# Designing a minibinder for a Streptomyces cytoplasmic protein

A lysine lies at the heart of this site on a Streptomyces cytoplasmic protein, offering a charged tip for salt bridges and a long carbon stem for nonpolar contact. Arginines, a valine and tryptophans make up much of the surrounding surface.

Target sequence: MQTFLPDPDFRRSALLLDRRRLGKQRVEALQVLRGLTVPGYGWRRHPAVRMWSGYEEALVRYGLEVCRVWREQGHQDSCAASLVAGYAAGRPGAAVRDQSALAAAGELPPWLGDEAFHRSHRSALVRKDRETYADVFPGVPDDLPYVWPSSDREGAAA

Starting binder, 86 residues: QIEEDYLEAEDEAFVLYELLEQKGFDEEKAARFIDKFLKKIKKRLKKSKNPKKELKEAFKVLDKLFDAVIDGNEKKFLKKFKKYVR

A model of the two together, with the target as the first chain:
């Protein structure tokens, strides 16, 4: 389970993904949201879920940009509606702001923009499909372990 | 490392489950496909002297199953699935 972020910009990250990674990423964003919001969900303690703790709106915006790029490539998508519905279930009437508005509001995760974090994701993409990603991320090794950042909001509402 | 890679393969199998459901597969049937697939990965890992190679194979198969689901090619999906779990 991962929310691939080779770039701190959500849309740029989505545009960098190949068809397989992009299509899967829609579902994984929804699974991360369920891990944050659904009691007893099987991945709630997974580091890919925990790093978004307290940043559910930002996660939904990430997933919406992934779904948007998927549709722009000519594919159908039902994950965008599921993301919005899952977010709104505890927040009736809430809009999902774009990334620049979230940045201005201080509602982006603090790990977003950390080069070590983003480079570990580029490395993972090269490892998964060198033929596709080696030229996209020149000079990035294929063997860096994932960086799993902490959320400063994890446990705050407990 | 092998444990982390297995958990990643398990996560991708559950992504495939969600995609099957979105494409209108019966929920119980989709769950049985995924359960069978995961059991076969574990069986191959137990028998293999090279578990890294087995996990690489599993990821390649998951990618092909994903392609078949996105392309709406049920025959190709079943053929590749059966070959792996055989």
């Amino acid at each position: 389970m991962q929310t691939f972020l080779p770039d701190p910009d959500f849309r740029r990250s989505a545009l960098l993904l190949d068809r397989r990674r992009l299509g899967k990423q829609r579902v994984e964003a929804l699974q991360v949201l369920r891990g944050l919001t659904v009691p007893g969900y099987g991945w709630r303690r997974h580091p890919a879920v925990r790093m978004w703790s307290g940043y559910e709106e930002a996660l939904v915006r990430y997933g919406l940009e992934v779904c948007r790029v998927w549709r722009e490539q000519g594919h159908q998508d039902s994950c965008a509606a599921s993301l919005v519905a899952g977010y709104a279930a505890g927040r009736p009437g809430a809009a999902v702001r774009d990334q620049s508005a979230l940045a201005a509001a201080g509602e982006l995760p603090p790990w977003l923009g950390d080069e070590a974090f983003h480079r570990s994701h580029r490395s993972a993409l090269v490892r998964k499909d060198r033929e596709t990603y080696a030229d996209v991320f020149p000079g990035v090794p294929d063997d860096l372990p994932y960086v799993w950042p902490s959320s400063d909001r994890e446990g705050a509402a407990a | 490392q092998i444990e982390e890679d297995y958990l990643e393969a398990e996560d991708e199998a559950f992504v495939l489950y969600e995609l099957l459901e979105q494409k209108g597969f019966d929920e119980e049937k989709a769950a049985r496909f995924i359960d069978k697939f995961l059991k076969k990965i574990k069986k191959r890992l137990k028998k293999s002297k090279n578990p890294k190679k087995e996990l690489k194979e599993a990821f390649k198969v998951l990618d092909k199953l994903f392609d078949a689901v996105i392309d709406g090619n049920e025959k190709k999906f079943l053929k590749k699935f059966k070959k792996y779990v055989r």

The binder meets the target with its first and third helices. Every structure here, and every gain, loss or tie, is a computational estimate rather than a measurement. Each trial alters the best design so far, called the baseline, and is compared with it.

## Trial 1: D11S and I70F

Q: In helix 1, the binder's Asp11 hydrogen-bonds to the target's Met1 backbone and Trp43. In helix 3, its Ile70 rests against target Trp70. What is the verdict on D11S with I70F?

A: Favorable: predicted binding is much stronger, and both swaps enter the baseline. Ser11 keeps the Met1 bond and still touches Trp43, though without a hydrogen bond. Phe70 reaches target Gly23 as well as Trp70. The ring may fill space beside the glycine, but neither swap can be credited alone.

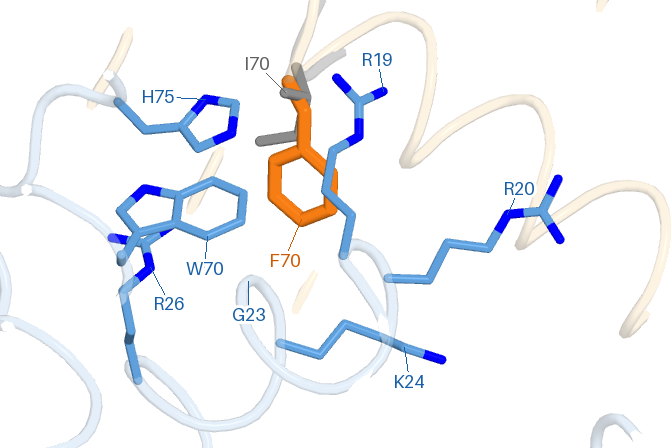
I70F near target Gly23 and Trp70, with the old side chain gray, the new one orange and target residues blue. Here and below, any dashes link polar atoms that lie close in one sampled model; only those that persist from model to model count as bonds in the text.

## Trial 2: L7F

Q: Leu7, in binder helix 1, has no lasting contact with the target. How does L7F affect affinity?

A: Computed affinity decreases, and the baseline stands. Phe7 only grazes target Trp43, and the contacts do not explain the loss.

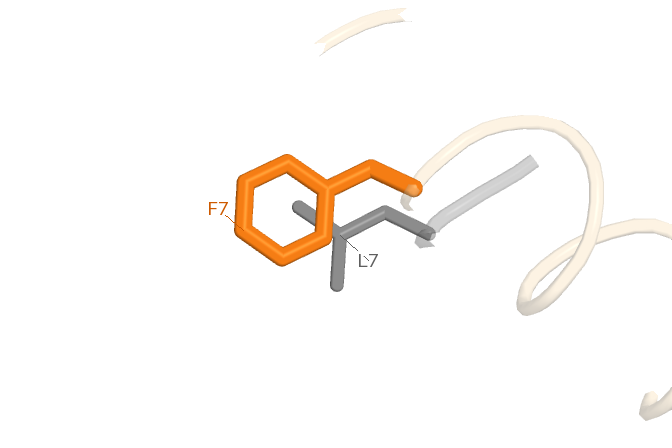
L7F, with no target residue close enough to be drawn.

## Trial 3: V15T and F37L

Q: Binder Val15, in helix 1, nestles among target Lys24, Val27 and Glu28, while Phe37 in helix 2 makes no regular contact. Suppose V15T and F37L are introduced. What happens?

A: Binding is expected to weaken, so neither is kept. Thr15 retains Val27 and hydrogen-bonds to target Gln31 but loses its other neighbors. A polar group may suit this spot poorly, although Leu37, still off the interface, could also contribute.

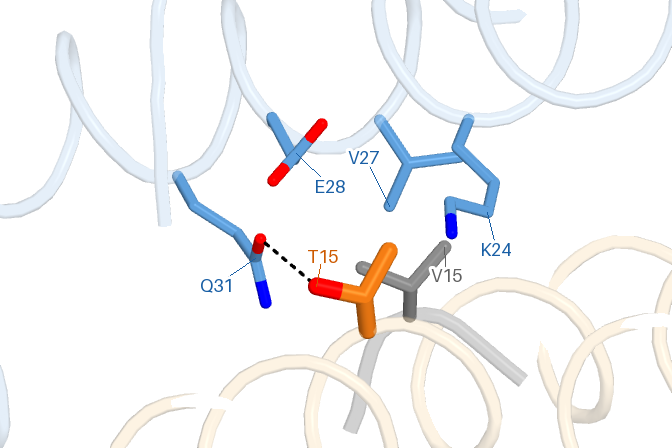
V15T among target Lys24, Val27, Glu28 and Gln31.

## Trial 4: E18L

Q: Glu18, in binder helix 1, leans on target Val27 and forms a salt bridge with Arg34. What is the verdict on E18L?

A: Unfavorable: modelled binding is weaker, and Glu18 stays. Leucine touches target Val27 and Gln31, while binder Glu21 takes over the pairing with Arg34. These contacts apparently fall short of replacing the original bridge.

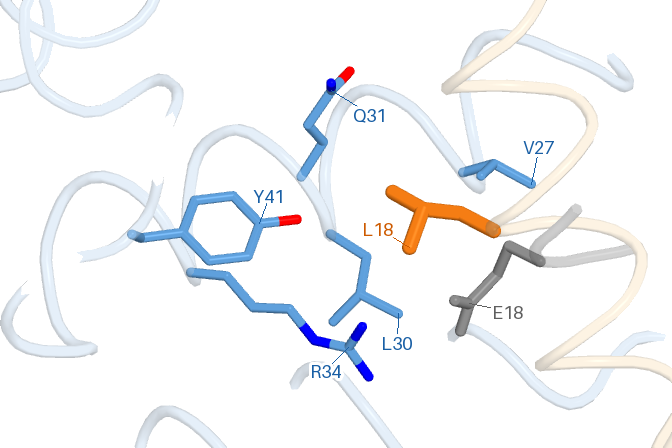
E18L beside target Val27, Gln31 and Arg34.

## Trial 5: D71N

Q: Asp71, in binder helix 3, forms a salt bridge with target Arg19. What does D71N do to affinity?

A: Predicted affinity falls sharply, and the swap is dropped. The variant cannot be placed reliably on the target. Since asparagine is close to aspartate in size, the missing charge is the likely cause.

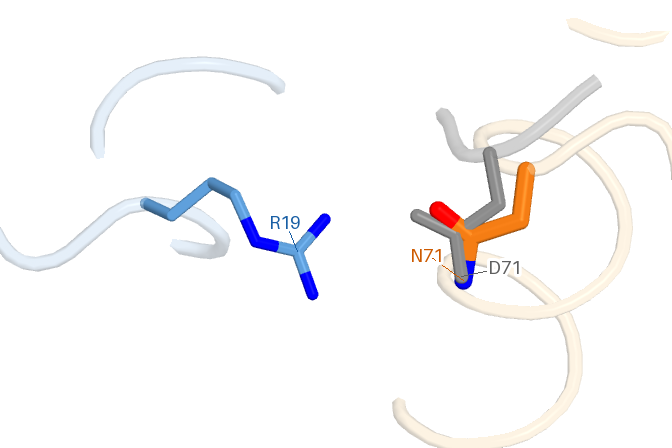
D71N next to target Arg19.

## Trial 6: E12H

Q: Glu12, in binder helix 1, pairs with the charged tip of target Lys24. Suppose E12H is made. What follows?

A: Binding is expected to weaken greatly, leaving the baseline unchanged. No dependable bound structure emerges. Histidine is mostly neutral and probably cannot replace an acid beside the lysine.

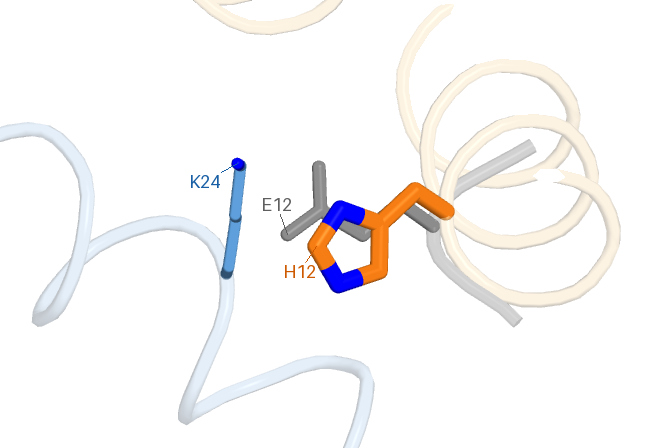
E12H next to target Lys24.

## Trial 7: E18S

Q: Binder Glu18 spans target Val27 and Arg34. What is the verdict on E18S?

A: Strongly unfavorable: computed binding is much weaker, and the swap is discarded. Serine merely brushes target Val27 and Gln31. It gives up nonpolar contact as well as the salt bridge, which may be why it costs more than leucine.

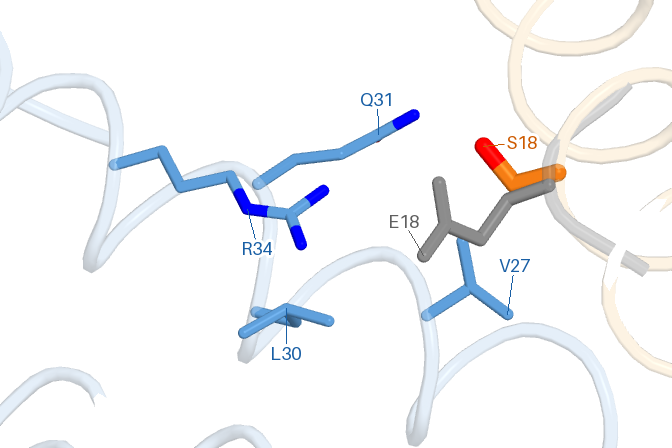
E18S near target Val27, Gln31 and Arg34.

## Trial 8: E8S

Q: Glu8, in binder helix 1, hydrogen-bonds to the backbone of target Met1. How does affinity respond to E8S?

A: Modelled affinity decreases, so Glu8 remains. Serine makes no persistent contact with the target, presumably because it is too short to reach.

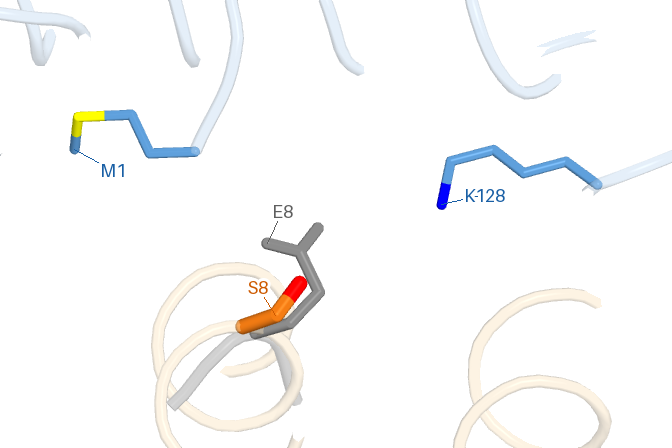
E8S with target Met1 and Lys128.

## Trial 9: F70L

Q: The binder's Phe70 lies against target Gly23 and Trp70. What would happen with F70L?

A: Binding is predicted to weaken greatly, and Phe70 is retained. Leucine touches target Trp70 and Arg19 but loses Gly23. This single swap suggests that a broad, flat ring fits over the glycine better than a branched chain does.

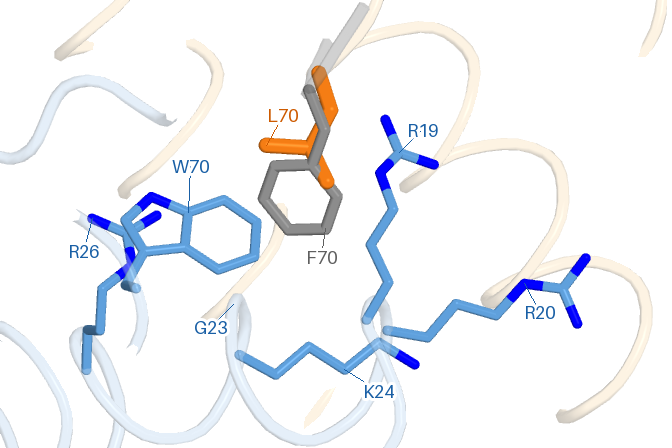
F70L among target Arg19, Gly23 and Trp70.

## Trial 10: E18F and Q22E

Q: Binder Glu18 contacts target Val27 and Arg34, and Gln22, a turn further along helix 1, skims target Ser78 and Cys79. What is the verdict on E18F with Q22E?

A: Indifferent: no real change is predicted, and the baseline holds. Phe18 loses the Arg34 bridge but meets target Val27, Leu30 and Cys79. Glu22 bridges to target Arg26 and hydrogen-bonds to Ser78, though near the like-charged Asp77. Gains and losses may cancel.

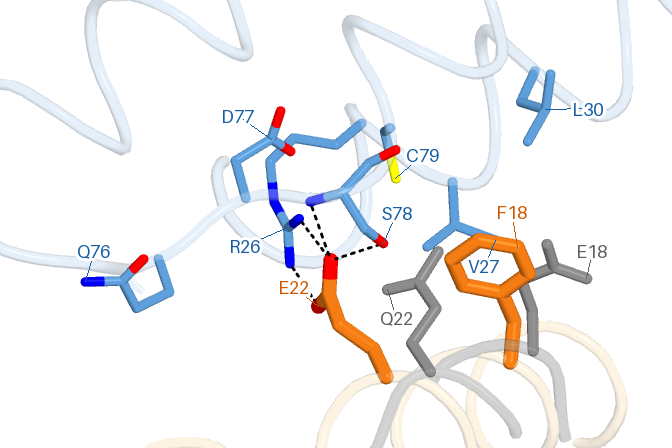
E18F and Q22E near target Arg26, Val27, Leu30 and Ser78.

## Trial 11: F66Q

Q: Phe66, in binder helix 3, presses against target Lys24. What is the effect of F66Q on affinity?

A: Computed affinity drops steeply, so Phe66 stays. The bound arrangement is too uncertain for contacts to be read. A flexible, polar glutamine is plausibly a poor substitute for a ring against the lysine's stem.

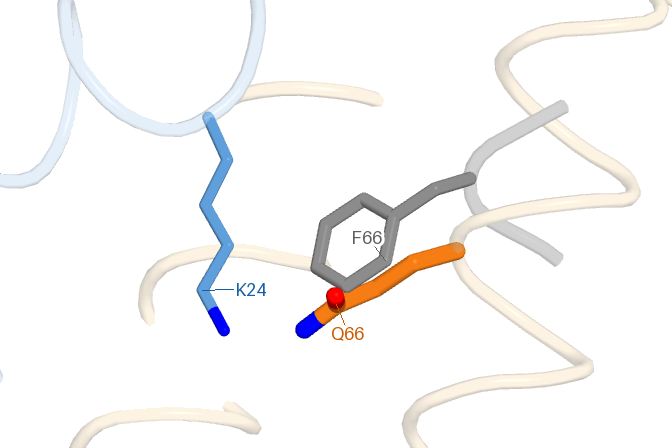
F66Q beside target Lys24.

## Trial 12: E12D

Q: Binder Glu12 forms a salt bridge with target Lys24. Suppose E12D shortens it by one carbon. What happens?

A: Binding is expected to improve, and Asp12 joins the baseline. The bridge survives, though Asp12 lies near the target's acidic Glu28 and binder Glu8 loses its bond to target Met1. The contacts do not explain the gain, but a shorter acid may give up less freedom of motion on binding.

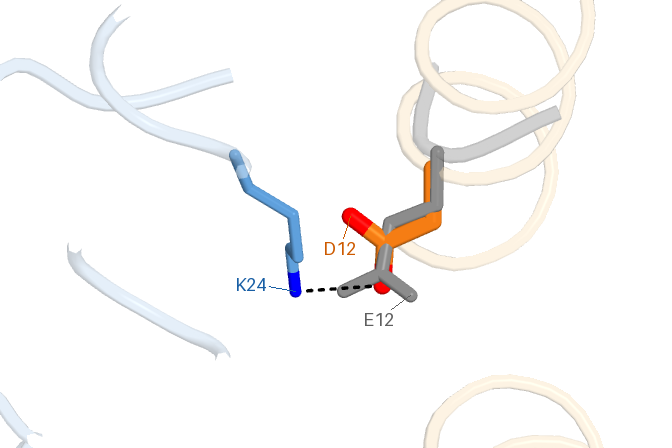
E12D beside target Lys24.

## Trial 13: F66Y

Q: Binder Phe66 still rests on target Lys24. What is the verdict on adding a hydroxyl through F66Y?

A: Strongly unfavorable: predicted binding is much weaker, and the swap is set aside. Tyrosine keeps the Lys24 contact, but binder Asp63 loses its salt bridge to target Arg20. The hydroxyl may be hard to accommodate without disturbing its neighbors.

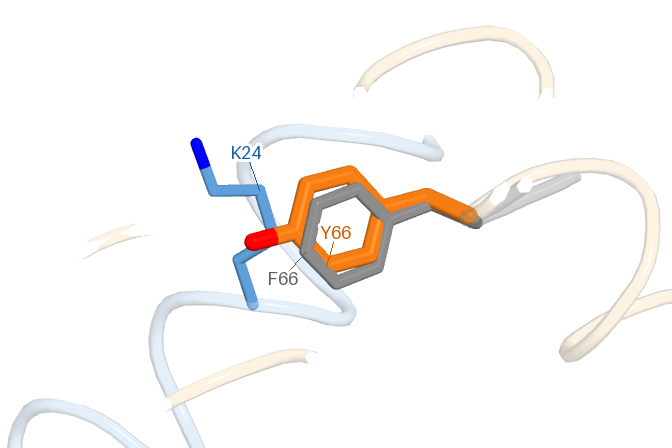
F66Y against target Lys24.

## Trial 14: V15L and F66L

Q: The binder's Val15 touches target Lys24 and Val27, and its Phe66 touches the same lysine. How do V15L and F66L affect affinity?

A: Modelled affinity decreases greatly, and neither is adopted. No trustworthy placement is found. Both positions remain nonpolar, so shape probably matters, though either swap could be responsible.

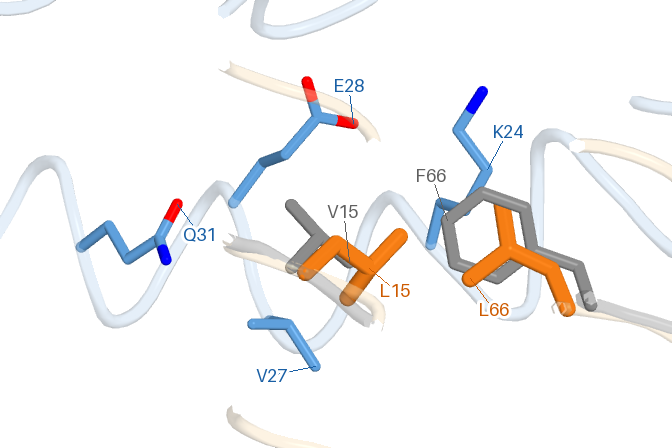
V15L and F66L laid onto the baseline's pose, near target Lys24 and Val27.

## Trial 15: V15R

Q: Binder Val15 sits against target Lys24 and Val27. What would V15R do?

A: Binding is expected to weaken severely, so Val15 remains. Arginine keeps Val27 and gains a salt bridge to target Glu28, but loses Lys24. Binder Ser11 and Asp67 also lose their links to target Met1 and Arg19, respectively, suggesting that the long side chain unsettles the wider fit.

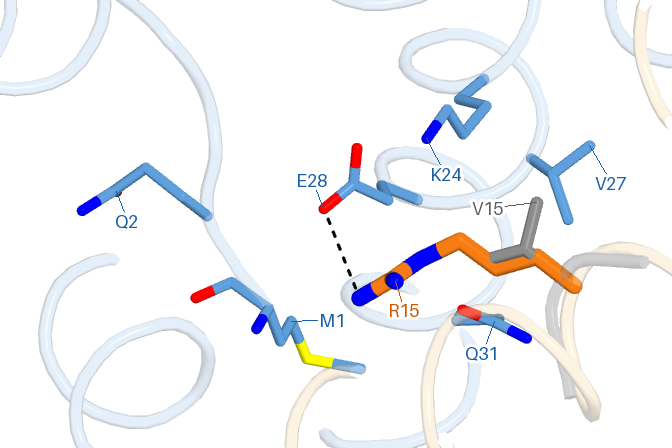
V15R among target Lys24, Val27 and Glu28.

## Trial 16: K23R

Q: Lys23, in binder helix 1, has no sustained contact with the target. What is the verdict on K23R?

A: Indifferent: computed binding is about the same, and the baseline keeps its lysine. Arginine finds no partner either, consistent with a swap that preserves charge outside the interface.

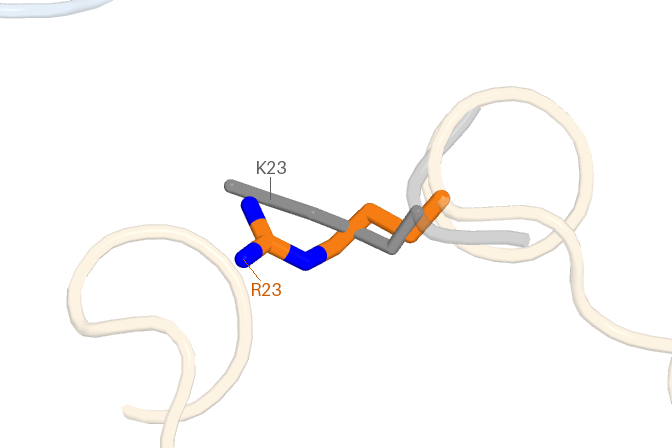
K23R, with no target residue near enough to be shown.

## Trial 17: E18F and Q22E

Q: Binder Glu18 still meets target Val27 and Arg34, while binder Gln22 lightly touches target Arg26, Val27, Ser78 and Cys79. With Asp12 in the baseline, how do E18F and Q22E affect affinity?

A: There is no discernible effect on predicted affinity, and the pair is left out. Glu22 again engages target Arg26 and Ser78 near Asp77, while Phe18 touches only Val27. The new bonds may just offset losses such as the Arg34 bridge.

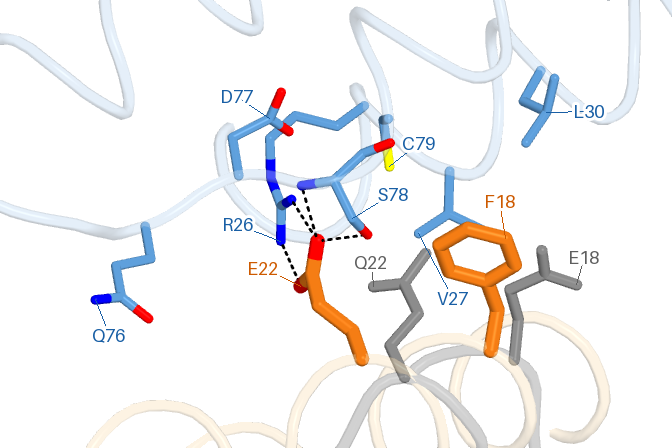
E18F and Q22E with target Arg26, Val27, Asp77 and Ser78.

## Trial 18: F66W and D67Y

Q: In binder helix 3, Phe66 lies on target Lys24, and Asp67 forms salt bridges with target Arg19 and Arg20. Suppose F66W and D67Y are introduced. What happens?

A: Binding is predicted to weaken greatly, and both are rejected. The variant has no reliable docked position. Added bulk and lost charge are both plausible causes, and this trial cannot separate them.

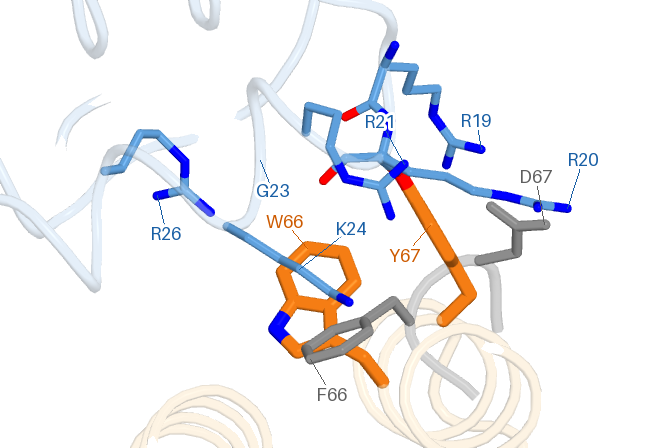
F66W and D67Y near target Arg19, Arg20 and Lys24.

## The resulting design

The best design carries D11S, E12D and I70F, and its predicted binding is much stronger than that of the start.

Final sequence: QIEEDYLEAESDAFVLYELLEQKGFDEEKAARFIDKFLKKIKKRLKKSKNPKKELKEAFKVLDKLFDAVFDGNEKKFLKKFKKYVR

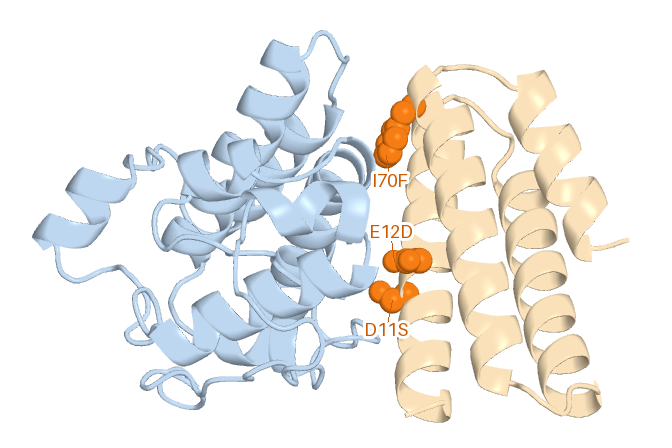
The final complex, with the target pale blue, the binder pale orange and the side chains changed by D11S, E12D and I70F as orange spheres.

## What this target wants from a binder

The predictions favor acids facing the target's basic residues. Binder Asp63, Asp67 and Asp71 meet the target's run of Arg19, Arg20 and Arg21, while binder Glu8, Asp12 and Glu18 pair with target Lys128, Lys24 and Arg34, respectively. At position 12, aspartate is preferred to glutamate.

They also favor closely fitted nonpolar side chains on the binder: a compact Val15 against target Lys24 and Val27, Phe66 on that same lysine, and Phe70 over target Gly23 and Trp70. Binder Ser11 and Phe14 touch target Trp43, and binder Leu19 touches target Val27, though no trial tests these individually.

The models argue against removing the acids at binder positions 8, 12 and 71, or at 18 without compensation. They also disfavor arginine at 15, glutamine or tyrosine at 66, leucine at 70 and phenylalanine at 7. A new salt bridge or hydrogen bond brings no assured gain in predicted binding when it displaces contacts already in place.